Client: The target is a DUF1659 domain-containing protein from Clostridium: MAATLTDNKLVIRYKVGVNEAGRDIFKQQTLKNINPEVTDEKLVEISDLVAAVLDYSVAAVRKDQSFALSR

The starting nanobody, numbered sequentially, is: QVQLQESGGGLVQAGGSLRLSCAASGNTSAILRAGWYRQAPGKEREFVAAIFEYDITNYADSVKGRFTISRDNAKNTVYLQMNSLKPEDTAVYYCASLSKKYWGQGTQVTVSS

Consultant: Every structure and binding outcome here is a computer prediction, not a measurement.

Client: Could F52R with I56N, in the binder's CDR2, weaken the interaction?

Consultant: Yes, the pair is predicted to weaken it. Binder F52 rests on target I46, L49 and V50, and binder I56 on target I34 and I46. The variant finds no reliable pose, probably because charged and polar groups suit this greasy patch poorly. The starting design remains the incumbent.

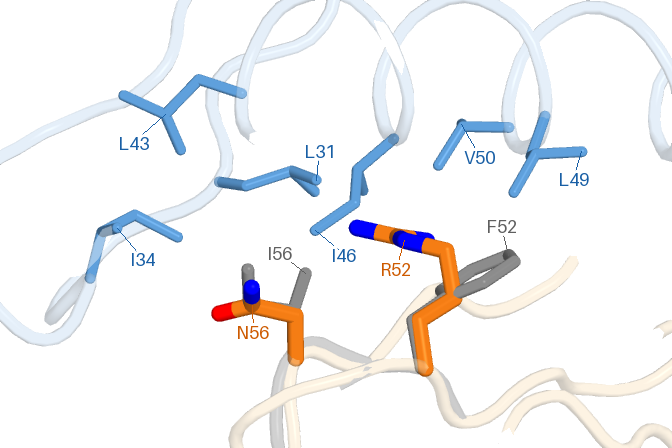
F52R and I56N on the earlier pose near target I34, I46, L49 and V50, with old side chains gray, new ones orange and target residues blue. The close-ups each come from a single predicted structure, whose polar contacts are dashed; the description keeps to bonds found in a majority of the models.

Client: How does binding shift, if at all, with N58V in CDR2?

Consultant: Predicted binding shifts sharply upward. The asparagine hydrogen-bonds to target Q29 and touches target V50. Valine gives up that bond, keeps V50 and adds target L54, suggesting that nonpolar packing is worth more here. This becomes the incumbent.

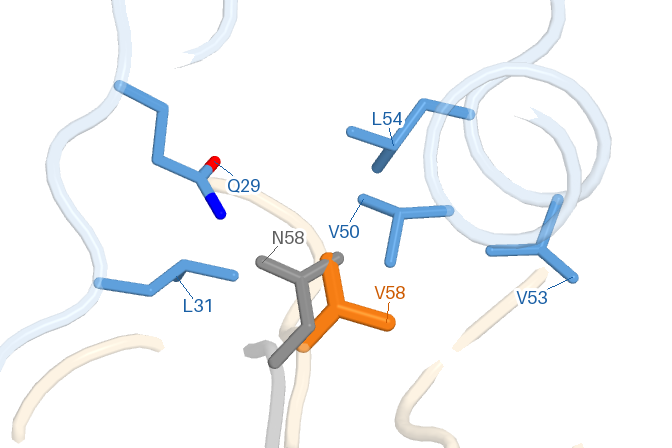
N58V beside target Q29, V50 and L54.

Client: True or false: E53R with Y54D, in CDR2, changes binding very little.

Consultant: False; modelled binding deteriorates. Binder E53's salt bridge to target K42 disappears, as does binder Y54's packing on target N35 and V38. In a changed pose, the aspartate pairs with K42 while the arginine finds no lasting partner. The replacement bridge apparently cannot cover the losses.

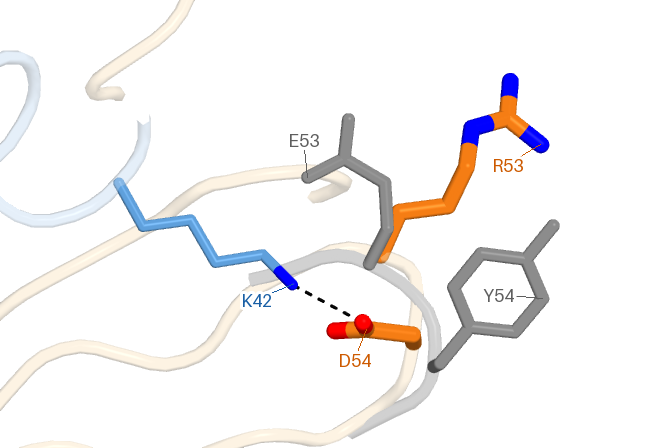
E53R and Y54D near target K42, with the old binder laid onto the new pose.

Client: Would the binder bind better or worse after S99V in CDR3?

Consultant: Much worse, the prediction says, with no dependable pose. The serine has no stable contact with the target, so the contacts don't explain this.

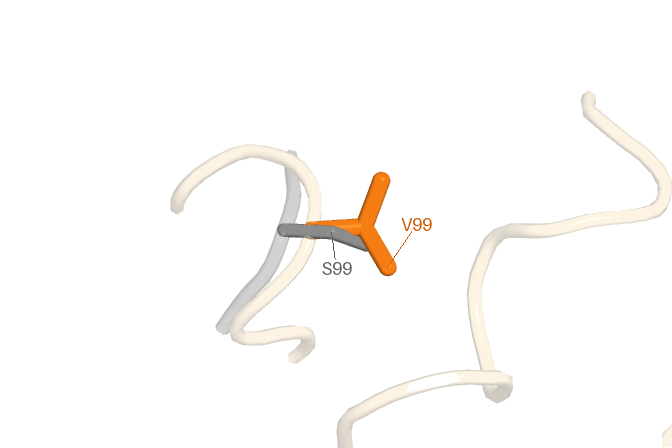
S99V on the earlier pose, with no target residue close enough to draw.

Client: Could F52Y weaken the interaction?

Consultant: Unlikely; it is expected to stay similar. Tyrosine still covers target I46, L49 and V50, though not V53, and binder K64 gains a hydrogen bond to target Q29. Keeping the aromatic ring seems to preserve most of the packing. The incumbent keeps F52.

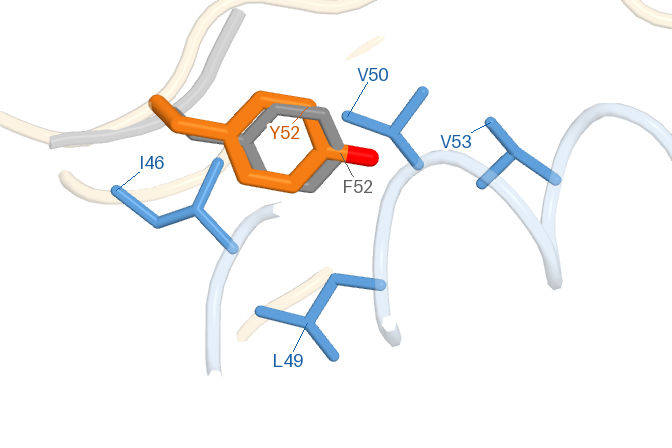
F52Y against target I46, L49, V50 and V53.

Client: Which way, if any, does binding move with Y54T?

Consultant: Downward, in the prediction. The tyrosine reaches N35 and V38 of the target, whereas threonine holds on to nothing and the pose changes. It is probably too short to span the gap.

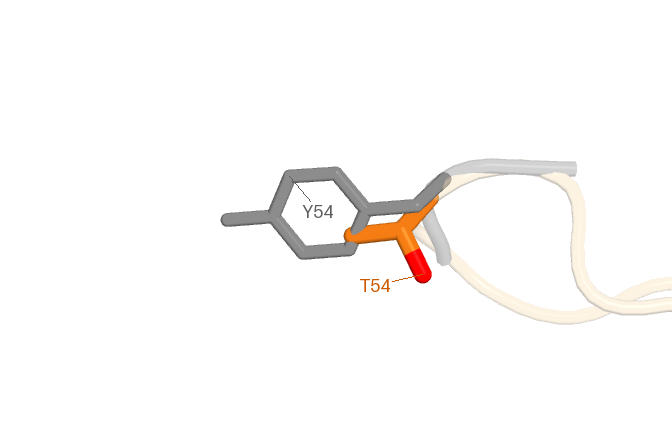
Y54T, with the old binder laid onto the new pose and no target residue close enough to draw.

Client: True or false: T28S in CDR1 with S99V leaves binding near the incumbent's.

Consultant: True, as computed. Neither position engages the target steadily, before or after. The contacts don't reveal why S99V is tolerated in this round yet so costly alone, and neither mutation is kept.

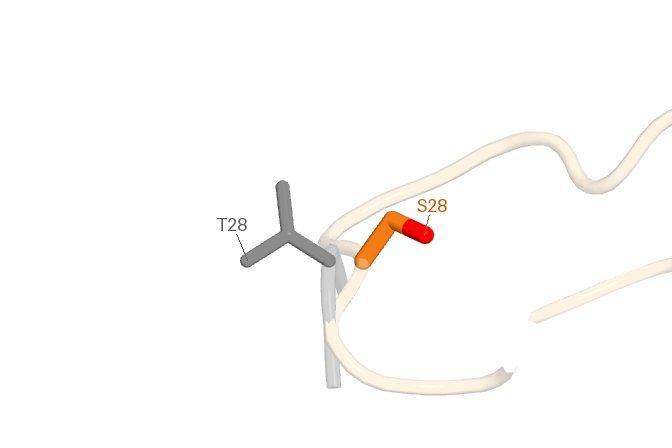
T28S, with no target residue near enough to show.

Client: Is binding better or worse after I56G?

Consultant: Far worse, by prediction. Glycine removes the side chain lying against target I34 and I46, and no convincing pose emerges. Lost hydrophobic packing and a floppier CDR2 could both contribute.

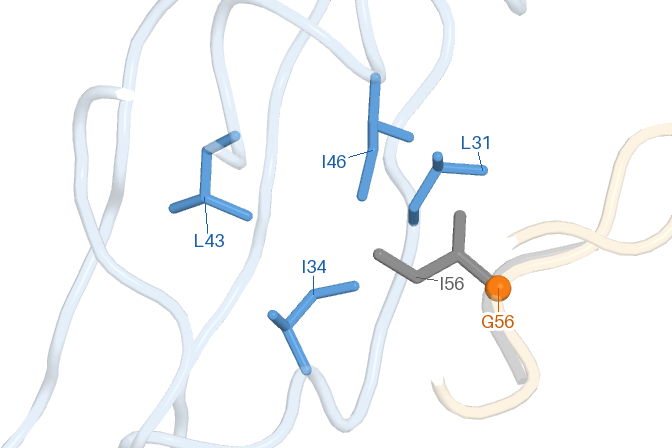
I56G on the earlier pose near target L31, I34, L43 and I46.

Client: Could L98G in CDR3 weaken the interaction?

Consultant: Unlikely; modelled binding stays similar. The leucine only grazes target V53, so glycine presumably has little to lose by dropping that contact. The incumbent stands.

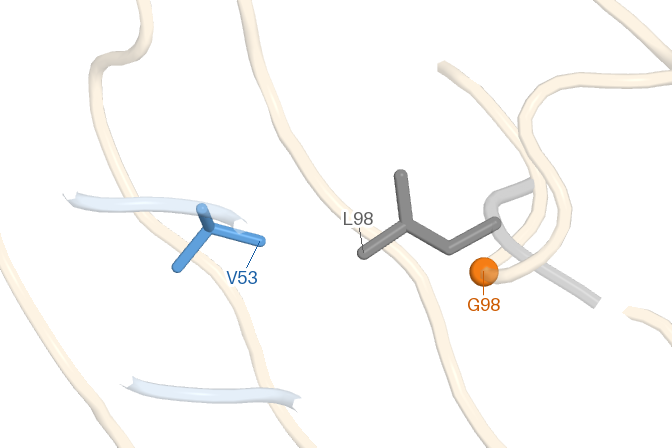
L98G near target V53.

Client: Can you tell me whether binding shifts with Y54W?

Consultant: It isn't predicted to shift appreciably. Tryptophan keeps the contacts with target N35 and V38 and adds target E37. Another large aromatic seems to do the same job without profiting from its extra reach, so Y54 stays.

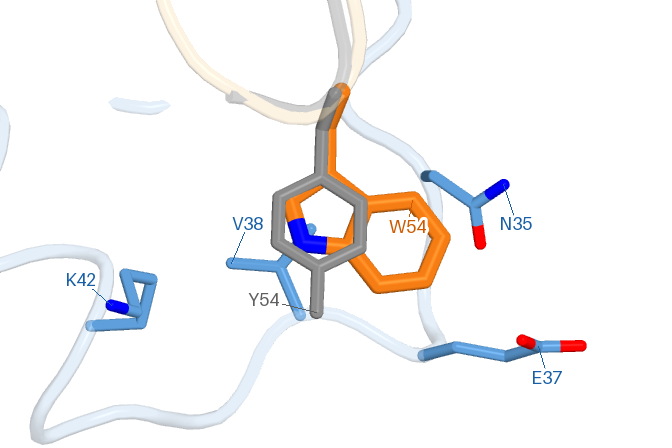
Y54W beside target N35, E37, V38 and K42.

Client: True or false: E53Y with L98N makes little difference to binding.

Consultant: False; predicted binding improves. Binder position 53 trades its salt bridge with target K42 for packing on target L49, and binder N98 sits more snugly against target V53 than leucine does. Binder Y54 gains target K42 and I46, and binder V58 gains target L31. Meanwhile binder R33 leaves target E45 and L49, but also escapes the like charge of target K42. Broader packing may explain the gain, though neither mutation can be credited alone. Both enter the incumbent.

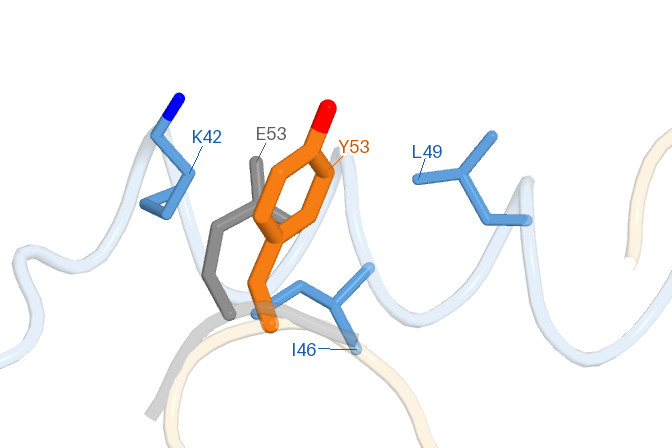
E53Y near target K42, I46 and L49.

Client: Would Y54L with I56V bind better or worse?

Consultant: Far worse, as modelled. Binder Y54 lies against target V38, K42 and I46, and binder I56 against target I34 and I46. With both side chains smaller, the binder cannot be placed reliably. Both replacements are hydrophobic, which suggests that size and shape matter too.

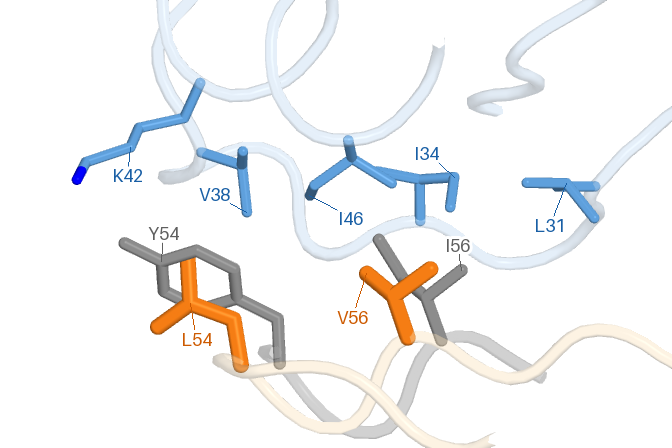
Y54L and I56V near target I34, V38, K42 and I46.

Client: Could R33D in CDR1, together with Y53E, weaken the interaction?

Consultant: Unlikely; it is predicted to strengthen it. The restored E53 leaves target L49 to lean on and salt-bridge with target K42, despite the nearby negative charge of target E45. Binder D33 brushes target L49 and V53, where the incumbent's arginine has no stable contact. Binder F52 picks up target I46 as binder Y54 loses it, binder N98 loses target V53, and binder D61 loses a salt bridge to target K27. Perhaps the K42 bridge works better without an arginine nearby, but this round doesn't isolate that. Both mutations carry forward.

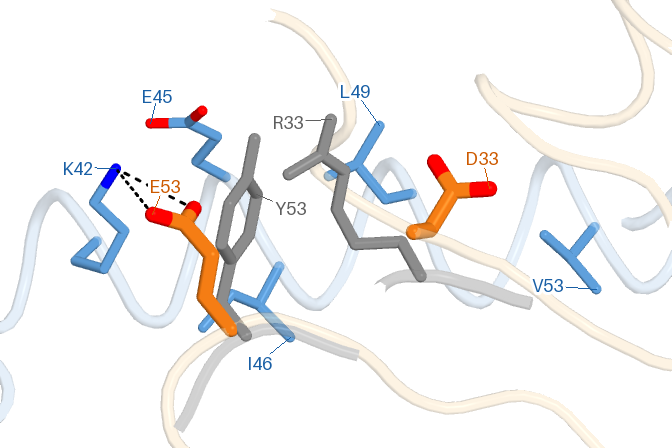
R33D and Y53E near target K42, E45, L49 and V53.

Client: How does D33Y shift binding, if it does?

Consultant: Computed binding shifts downward. The aspartate's light touch on target L49 and V53 disappears, and tyrosine makes no lasting contact in return. So small a loss hardly explains the drop. D33 stays.

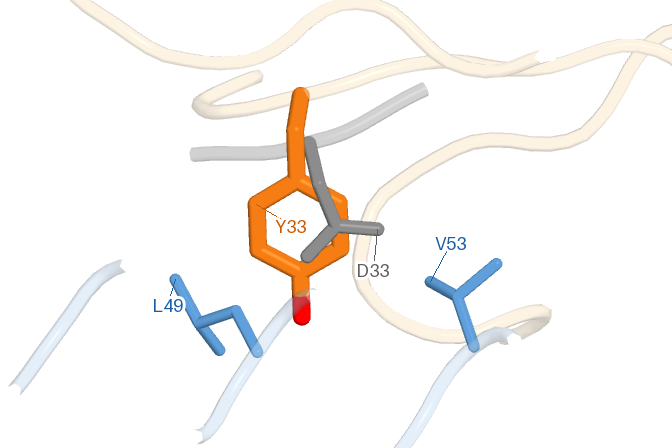
D33Y near target L49 and V53.

Client: True or false: D33V with I56F changes binding very little.

Consultant: False; predicted binding deteriorates greatly. Valine only skims target V53, while phenylalanine keeps target I34 and I46 and adds L31. The neighbours rearrange: target I46 passes from binder F52 to Y54, binder V58 swaps target L31 for Q29 and L54, and binder K100 loses its hydrogen bond to the backbone of target V53. The bulkier ring may disturb a close fit, though D33V could share the blame.

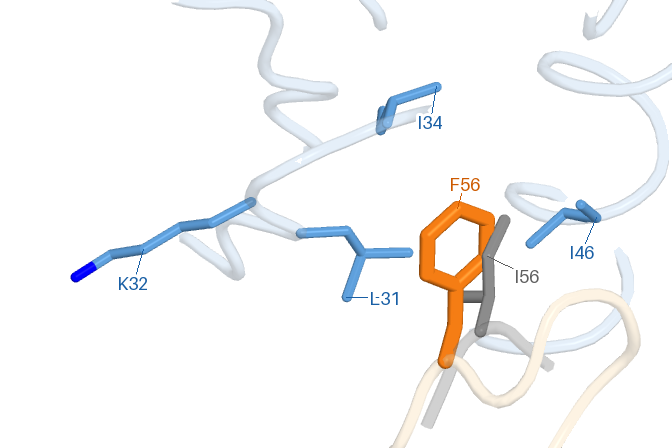
I56F beside target L31, K32, I34 and I46.

Client: Would binding be better or worse after F52L with I56L?

Consultant: Much worse, according to the prediction. Binder F52 spans target I46, L49, V50 and V53, but leucine there scarcely reaches I46 and V50. Binder L56 keeps isoleucine's partners and gains target L31, which binder V58 loses, and binder E53 no longer packs against target K42. Gains elsewhere, including binder D61's bridge to target K27, don't compensate. Losing the ring is a plausible cause, but the two mutations can't be separated.

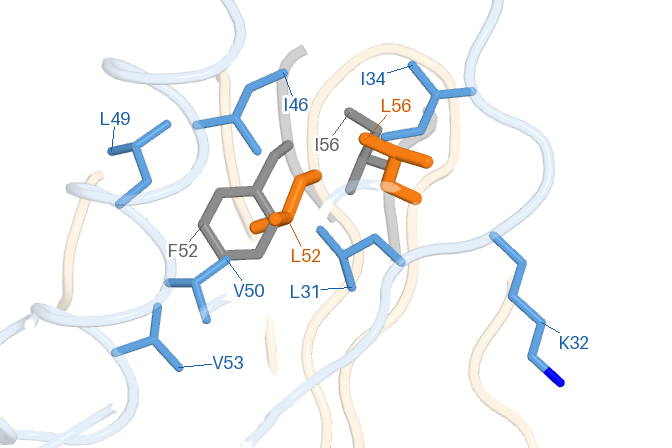
F52L and I56L near target L31, I34, I46, L49, V50 and V53.

Client: Which design comes out best overall?

Consultant: The one carrying R33D, N58V and L98N, which is predicted to bind far better than the start, with a confidently modelled interface: QVQLQESGGGLVQAGGSLRLSCAASGNTSAILDAGWYRQAPGKEREFVAAIFEYDITVYADSVKGRFTISRDNAKNTVYLQMNSLKPEDTAVYYCASNSKKYWGQGTQVTVSS

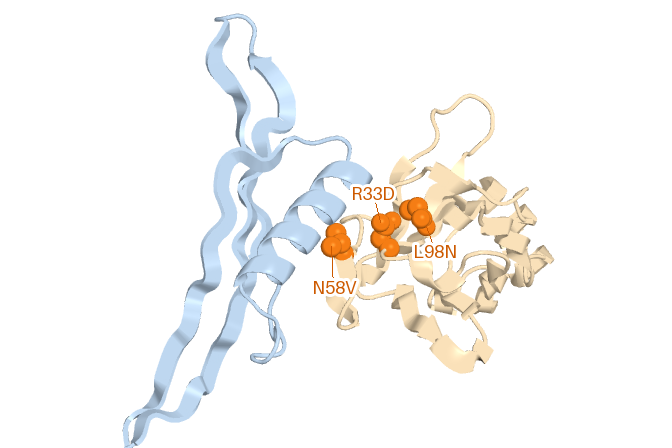
The final complex, with the target pale blue, the binder pale orange and the side chains of R33D, N58V and L98N as orange spheres.

Client: What does this target want from a binder?

Consultant: The predictions favor well-fitted hydrophobic cover for the target's helical I46, L49, V50, V53 and L54, and for nearby L31 and I34. CDR2 supplies most of it through an aromatic ring at 52, isoleucine at 56 and valine at 58, the clearest single gain. Binder L32 and framework F47 complete the patch.

Around it, they favor a large aromatic at binder 54, against target V38 and K42, and glutamate at 53 bridging to K42, accompanied by aspartate at 33. Binder K100 adds a backbone hydrogen bond to target V53 and a salt bridge to target D55.

They disfavor stripping down binder 54 or 56 and placing tyrosine at 33. Every paired change involving 56 also fares worse, even with a hydrophobic replacement, so preserving the fit looks more valuable than simply adding contacts.